# Side-chain recognition between a nanobody and a Cdc73 domain protein

The target was the cell division control protein 73 (Cdc73) C-terminal domain-containing protein from Leotiomyceta.

Target sequence: MSKPLSSTVSSKRSDPIILLSPSASSLLRMSNIKTFLDTGLFVPPDHPTLSTQTTANLLHITRTMPSLGEKPFRFILVDSPEHFKPDYWSRVVAVFTTGQIWQFRGYKWREPQELFGHVLGVYVGEKGLPIPTEVKGWGSGVKSFAVERWDERAHGTNVEQETRMSRRWRDREIVEEVWRSIEGYMRGRGEWKR

Starting nanobody, with both chains numbered sequentially: QVQLQESGGGLVQAGGSLRLSCAASGITISKAANAWYRQTPGKQRERIAIINSGGKTEYVDSVKGRFTISRDDAKNTMYLQMNSLIPEDTAVYYCNLIRIEPGELNYFWGRGTQVTVSS

Backbone model:
């Protein structure tokens, strides 16, 4: 009997994809997403300290998912499906959204409620602000998170250089919750392995 | 121990030029955002120029076109070239490094150097 797949030696060949919101109003864009997800720090997307991936067409993050094995995954991050090959949608493990309907026009599932029945939705807002009504209306397929408001003055004139840390220690907690949600989605699909 | 040392300040006539230098030790400047701030009496410190780890620069409008931030990664030294100086540029100038780390945004400051622009 034929093996149904191309030969993948030690793991699935296809890297998982995280699809970011294309909205300029998003707190998380290509410019800051790697710092957020990989380094564990929220820095506003237009902040001058960011090492901008100016082409912003593709980024990678390597991360181990303990419930899926010891071999790390190489996540591909993009903010548009414009260049997706047909099979890429099966690789999308998270879609970030700001709640704007126009985001979904070019997606395989153009209705958000249908999309989020197939793919994990992620909304990240600012603590203390309401979750958009649209996001709430899309149901449990979208998980919502909140980061502390950015305060530029909180990083001022510290005299104790190596011991003066960012006031953003809670960012890592939120980032880990986001990763935990992604890992849970991937585990529930049953098709991801180390 | 991170240390930043500014040099190149002093007195200059309006229209003149100065080049400030900031030598860093205990930190690799190519892995940080590099910035110059200035402070005039009675005002808070203002970031006037920044070059991020990827080489992108930004300036405040009041110095745009006149000041240029740069760095020499091999010498672990950043610079501020200041041209067409005006009396309003009189201030203490500080170099600053901003390092993004897991869960932390760390600021490191130099001690400052005085620039005085006479009319």
């Amino acid at each position: 009997m034929s093996k149904p797949l191309s030969s993948t030696v030690s793991s699935k060949r296809s890297d998982p994809i995280i699809l970011l919101s294309p909205s300029a109003s998003s707190l998380l864009r290509m410019s800051n997403i790697k710092t957020f997800l990989d380094t564990g720090l929220f820095v506003p997307p237009d902040h001058p300290t960011l090492s901008t991936q100016t082409t912003a067409n593709l980024l990678h993050i390597t991360r181990t998912m303990p419930s899926l094995g010891e071999k790390p995954f190489r996540f591909i991050l993009v903010d548009s499906p414009e260049h997706f090959k047909p099979d890429y949608w099966s690789r999308v493990v998270a879609v970030f959204t700001t709640g704007q309907i126009w985001q979904f026009r070019g997606y395989k599932w153009r209705e958000p409620q249908e999309l989020f029945g197939h793919v994990l939705g992620v909304y990240v807002g600012e603590k203390g602000l309401p979750i958009p009504t649209e996001v709430k209306g899309w149901g449990s397929g979208v998980k919502s998170f909140a980061v502390e408001r950015w305060d530029e003055r909180a990083h001022g004139t510290n005299v104790e250089q190596e011991t003066r840390m960012s006031r953003r220690w809670r960012d890592r907690e939120i980032v880990e919750e986001v990763w935990r949600s992604i890992e849970g989605y991937m585990r529930g699909r049953g098709e991801w392995k180390r | 121990q991170v240390q930043l040392q500014e040099s190149g300040g002093g007195l200059v006539q309006a229209g003149g030029s100065l080049r400030l230098s900031c030598a860093a030790s205990g930190i690799t400047i190519s892995k940080a955002a590099n910035a110059w701030y200035r402070q005039t009496p009675g005002k808070q410190r203002e970031r006037i120029a920044i070059i991020n780890s990827g080489g992108k620069t930004e300036y405040v409008d009041s110095v745009k076109g006149r000041f240029t931030i740069s760095r020499d990664d091999a010498k672990n030294t950043m610079y501020l070239q200041m041209n067409s100086l005006i009396p309003e540029d009189t201030a203490v100038y500080y170099c600053n490094l901003i390092r993004i780390e897991p869960g932390e945004l760390n600021y490191f400051w130099g001690r400052g150097t005085q620039v005085t622009v006479s009319s």

All structures and binding outcomes described here were predicted by computation, not measured.

## CDR2 and CDR3 at the target surface

The first mutant changed Ile50 to Glu in the binder's CDR2, where isoleucine had rested against target Pro48. Predicted binding was reduced, and the starting design remained the running best. The mutant could not be placed reliably on the target. A proline ring offers a nonpolar surface and nothing to balance a charge, so glutamate was probably a poor partner for it.

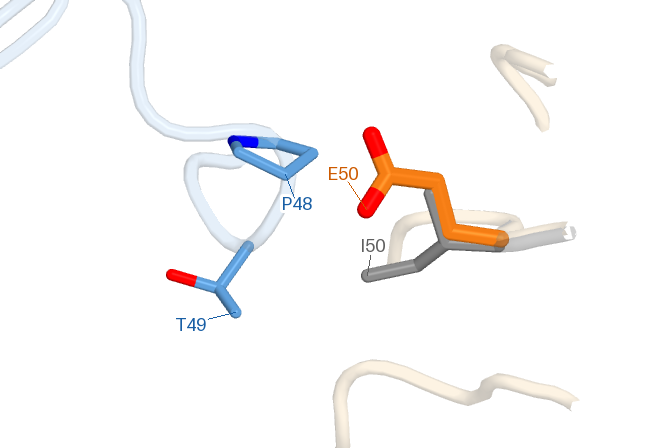
Ile50 to Glu, overlaid on the earlier pose, with the old side chain in gray, the new one in orange, and target Pro48 and Thr49 in blue. The close-ups each come from a single predicted structure, whose polar contacts are dashed; the text counts only contacts that most of the models share.

In CDR3, the edit Asn106 to Tyr replaced a residue that only grazed target Arg164, Met165 and Ser166. This reduced predicted binding and was set aside. No dependable binding geometry emerged. The ring may have been hard to accommodate, although the sparse original contacts gave no clear explanation.

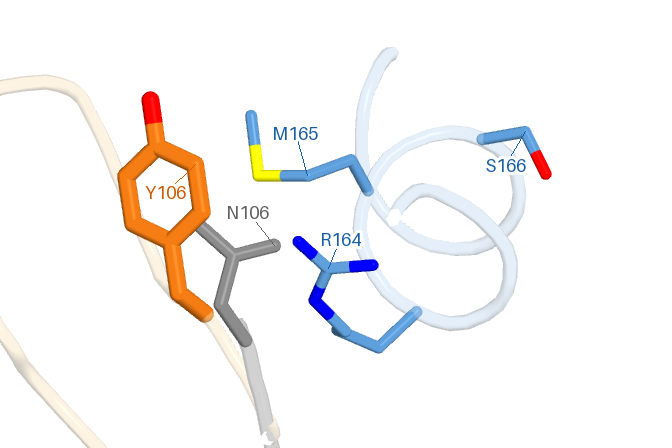
Asn106 to Tyr beside target Arg164, Met165 and Ser166.

The next mutant combined Ser53 to Val in CDR2 with Ile100 to Leu in CDR3. The serine had just reached target Ser51, while the isoleucine lay against target Thr49. Predicted binding improved greatly, making this the running best.

Val53 packed against target Thr49 and formed a backbone-to-backbone hydrogen bond with target Pro48, while Leu100 spanned target Thr35 and Thr49. Elsewhere in the binder, Ala33 shifted from target Thr49 to Pro48, Asn52 gained contact with that proline but lost its hydrogen bond to the target Leu50 backbone, and Leu105 left target Leu41. The backbone of binder Gly103 gained a hydrogen bond to target Thr39. Both new side chains plausibly suited the methyl-bearing faces of the threonines, but neither edit could be credited alone.

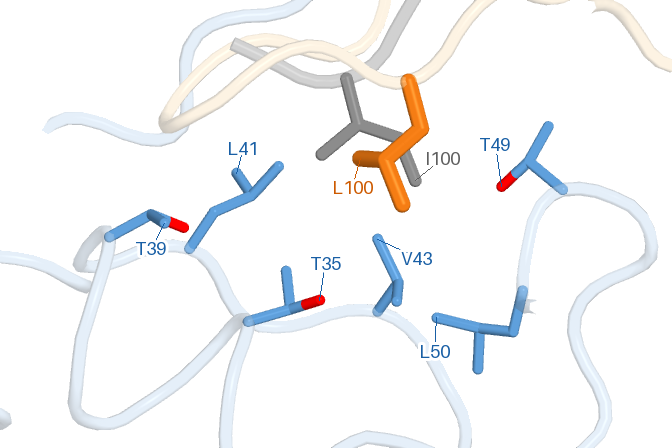
Ile100 to Leu among target Thr35, Thr39, Leu41, Val43, Thr49 and Leu50.

## The target's Trp150 patch and the loop around Ser51

Binder Leu105 now sat against target His47, Thr49 and Trp150, its backbone hydrogen-bonded to that of target Ser166. With the edit Leu105 to Lys, predicted binding was sharply reduced, so leucine stayed. The modelled complex was too uncertain to assign contacts. Lysine probably brought a charge that needed water into a site where leucine had covered aromatic rings.

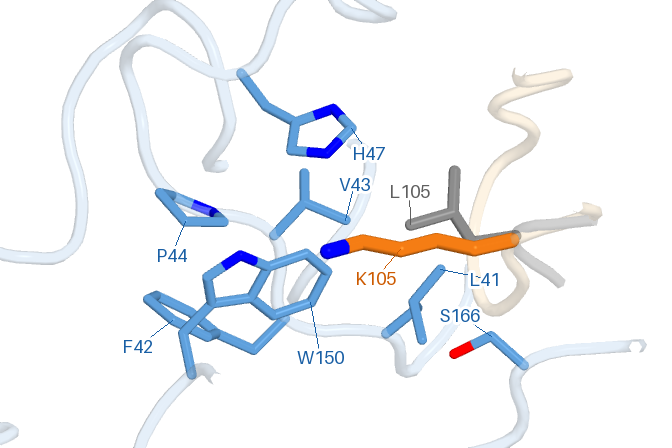
Leu105 to Lys, overlaid on the earlier pose near target Leu41, Val43, His47, Trp150 and Ser166.

The edit Gly54 to Leu added a side chain in CDR2, where glycine had made only glancing contact with target Thr52. Predicted binding improved, and the mutant became the running best. Leu54 lay against target Ser51 and Gln53, and neighboring binder Val53 added contacts with target Leu50 and Ser51. Even polar residues have carbon surfaces on which a leucine can rest. Broader coverage of this loop apparently outweighed the loss of a backbone hydrogen bond between binder Tyr107 and target Arg164.

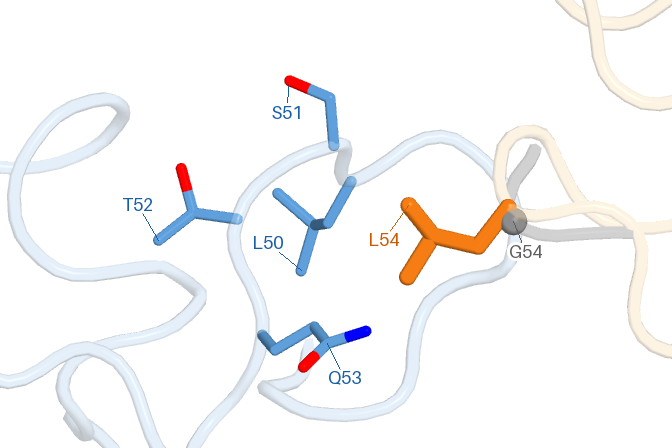
Gly54 to Leu along target Leu50, Ser51, Thr52 and Gln53.

## The descending side of CDR3

Leu105 to Asn was then paired with Asn106 to Gln. The leucine still contacted target His47, Thr49 and Trp150, whereas Asn106 merely brushed target Thr163 and Arg164. The pair greatly reduced predicted binding and was discarded. No trustworthy pose was obtained. Replacing a well-packed hydrocarbon with a polar amide at 105 seemed the likelier cause, though the edit at 106 may have contributed.

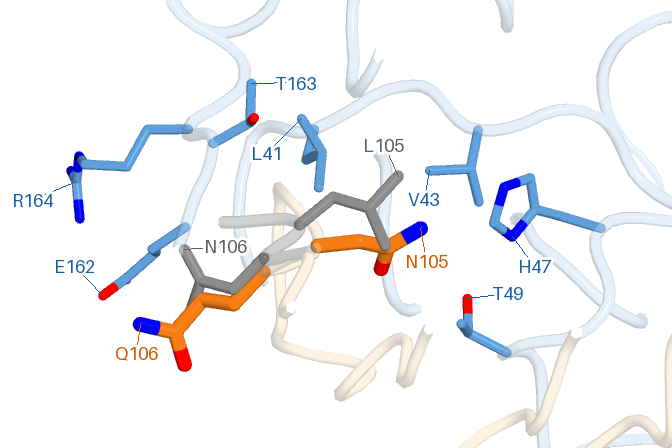
Leu105 to Asn and Asn106 to Gln, overlaid on the earlier pose near target His47, Thr49, Thr163 and Arg164.

Another mutant carried Val53 to Ser and Tyr107 to Glu. Valine had contacted target Thr49, Leu50 and Ser51 and shared a backbone hydrogen bond with Pro48. Tyrosine had hydrogen-bonded to target Glu152 and leaned on His155. Predicted binding was strongly reduced, and the running best stood. The mutant's placement was unresolved. Serine presumably offered less packing surface, while glutamate removed a ring and may have been repelled by target Glu152.

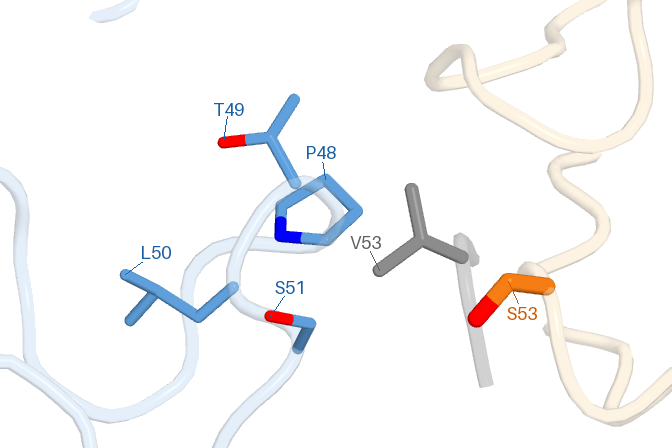
Val53 to Ser, overlaid on the earlier pose beside target Pro48, Thr49, Leu50 and Ser51.

Leu100 to Ile and Tyr107 to Phe came next, altering the leucine between target Thr35 and Thr49 and the tyrosine beside target Glu152 and His155. A large reduction in predicted binding followed, and neither edit was kept. There was no reliable complex to inspect. Phenylalanine lacks the hydroxyl that can donate a hydrogen bond to glutamate, and isoleucine branches closer to the backbone than leucine. Either difference could have mattered.

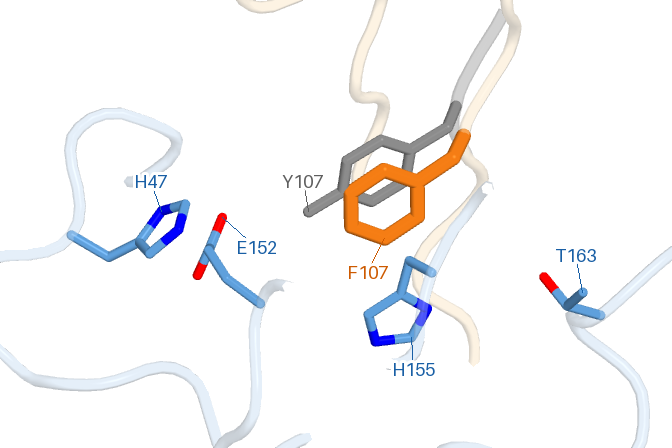
Tyr107 to Phe near target His47, Glu152, His155 and Thr163.

## Around target Pro48 and Thr39

The edits Asn52 to Gly in CDR2 and Arg99 to Leu in CDR3 were made together. Asparagine had packed against target Pro48, and arginine had scarcely touched target Thr49. The combination improved predicted binding and became the running best.

Gly52 only skimmed target Pro48, and Leu99 had no persistent target contact. Binder Ala33 regained target Thr49, while binder Val53 lost target Leu50. These contacts did not readily explain the gain. Removing the asparagine side chain may have let the binder settle differently, or Leu99 may have influenced the shape of CDR3.

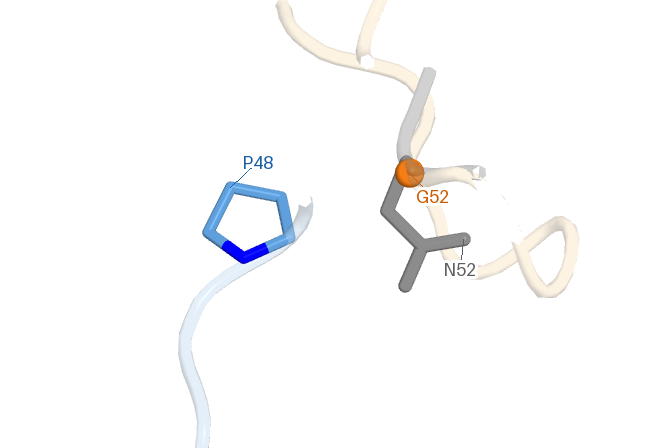
Asn52 to Gly beside target Pro48.

Gly52 to Trp was next combined with Pro102 to Ile. The glycine lay at the edge of contact with target Pro48, and the CDR3 proline rested on target Thr39. Predicted binding was greatly reduced, so both edits were dropped. No convincing pose was found. Tryptophan may have crowded the target loop, and losing proline's constrained backbone may have loosened CDR3.

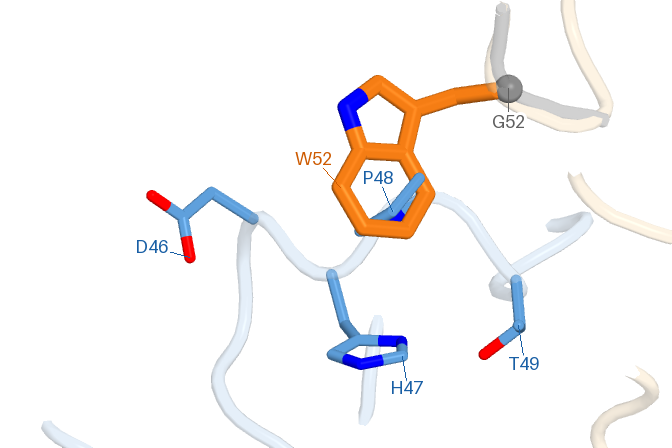
Gly52 to Trp, overlaid on the earlier pose near target Asp46, His47, Pro48 and Thr49.

Gly52 to Leu and Gly103 to Tyr replaced the same glycine near target Pro48 and the CDR3 glycine whose backbone bonded to target Thr39. This mutant showed much reduced predicted binding and was not carried forward. Leu52 packed against target Pro48, and Tyr103 against target Thr39 and Arg172. However, binder Ala33 lost target Thr49, and the salt bridge between binder framework Arg47 and target Glu152 disappeared. The added bulk seemed to make local contacts at the expense of the wider fit.

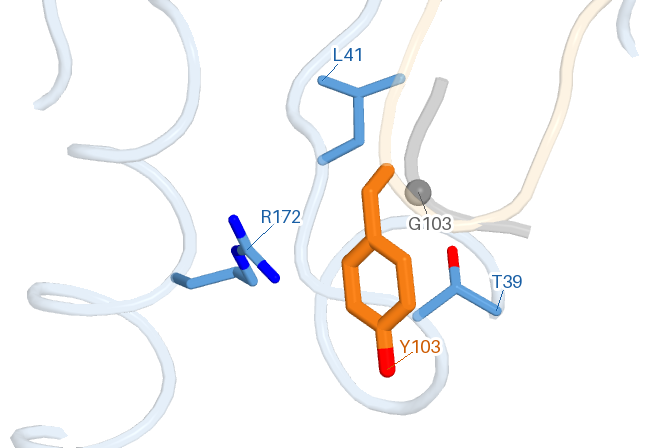
Gly103 to Tyr near target Thr39, Leu41 and Arg172.

## The target loop from His47 to Gln53

The following mutant joined Leu54 to Thr with Leu105 to Asn. The first leucine had covered target Ser51 and Gln53, and the second target His47, Thr49 and Trp150. Predicted binding was markedly reduced, leaving the running best in place. The new contacts could not be established, but both edits probably gave up useful nonpolar packing. The result agreed with the earlier polar replacements at 105, without separating out the effect at 54.

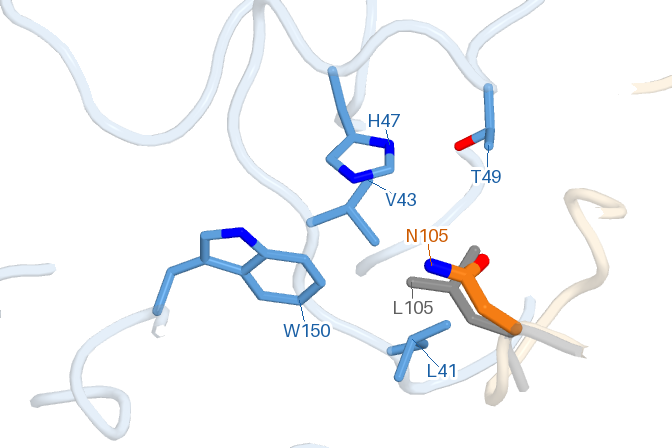
Leu105 to Asn, overlaid on the earlier pose among target Leu41, Val43, His47, Thr49 and Trp150.

Gly52 to Ser, made alone, revisited the binder's faint contact with target Pro48. Predicted binding was essentially unchanged, and glycine was retained. Serine packed against the proline, while binder Ala33 lost target Thr49, perhaps an even exchange. The position evidently had room for a small side chain.

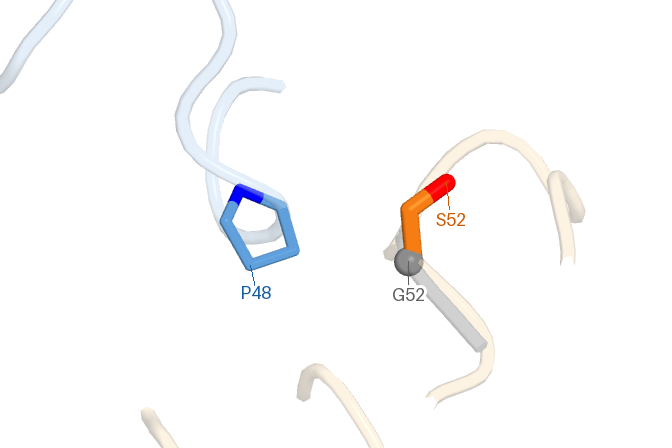
Gly52 to Ser beside target Pro48.

## CDR3 and the target helices

Leu100 to Ile was then combined with Tyr107 to Glu. Leucine still spanned target Thr35 and Thr49, but in this running best the tyrosine only lightly touched target Glu152, Asn158, Gln161 and Arg164. Predicted binding was reduced by a wide margin, and the pair was rejected.

Ile100 kept both threonine contacts, and Glu107 formed a salt bridge with target Arg164. Yet binder Pro102 lost target Thr39, binder Leu105 lost target His47, and binder Gly103 traded its hydrogen bond with Thr39 for one to that residue's backbone. CDR3 had apparently shifted in a way that the new charge pair could not offset.

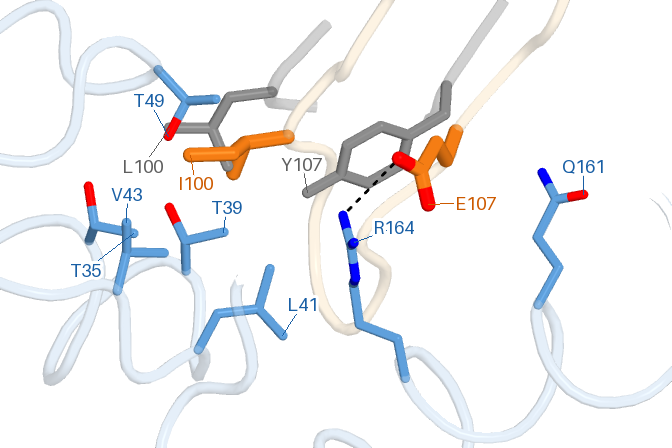
Leu100 to Ile and Tyr107 to Glu near target Thr35, Thr39, Thr49, Gln161 and Arg164.

The single edit Gly103 to Asn altered the binder residue whose backbone hydrogen-bonded to target Thr39. It reduced predicted binding, so glycine remained. Asn103 bonded to target Arg172 instead. As with tyrosine here, reaching that arginine brought no evident benefit, possibly because glycine allowed a backbone conformation better suited to Thr39.

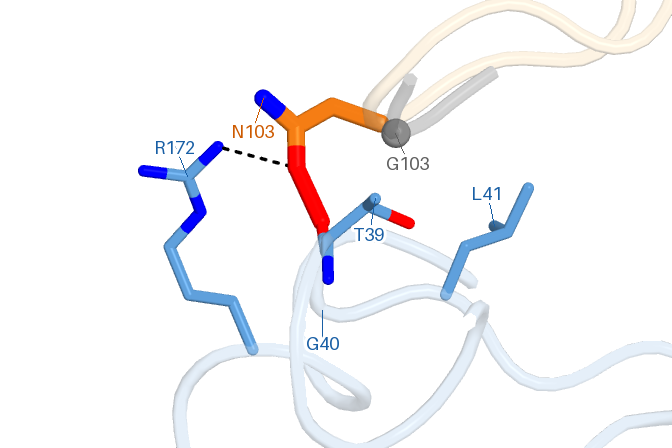
Gly103 to Asn near target Thr39, Gly40, Leu41 and Arg172.

## The whole interface

The best design overall carried Asn52 to Gly, Ser53 to Val, Gly54 to Leu, Arg99 to Leu and Ile100 to Leu. Its predicted binding was greatly improved over the start, and its interface was modelled with confidence.

Final sequence: QVQLQESGGGLVQAGGSLRLSCAASGITISKAANAWYRQTPGKQRERIAIIGVLGKTEYVDSVKGRFTISRDDAKNTMYLQMNSLIPEDTAVYYCNLILLEPGELNYFWGRGTQVTVSS

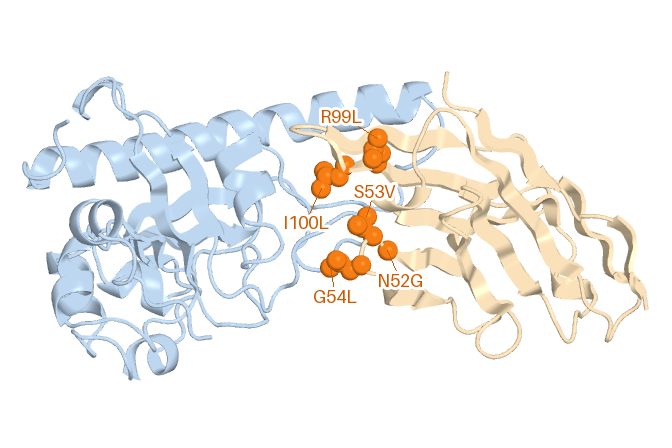
The final complex, with the target in pale blue, the binder in pale orange and side chains that differ from the start as orange spheres.

The predictions favored aliphatic coverage of the target loop from His47 to Gln53. Binder Ala33, Ile50, Val53, Ile98 and Leu100 gathered around target Pro48 and Thr49, Leu54 extended the surface to Ser51 and Gln53, and Leu105 linked the loop to target Trp150. Single edits supported Ile50, Leu54 and Leu105 most directly. The favored polar contacts were backbone hydrogen bonds from binder Val53 to target Pro48 and from binder Gly103 to target Thr39, along with the salt bridge from binder Arg47 to target Glu152.

In the binder, the predictions also favored glycine or serine at 52, glycine at 103 and asparagine over tyrosine at 106. Support for keeping Pro102 and Tyr107, and for avoiding bulk at 52, came only from paired edits. The predictions disfavored glutamate at 50, charged or polar replacements at 105, and new contacts with target arginines gained at the cost of the existing fit.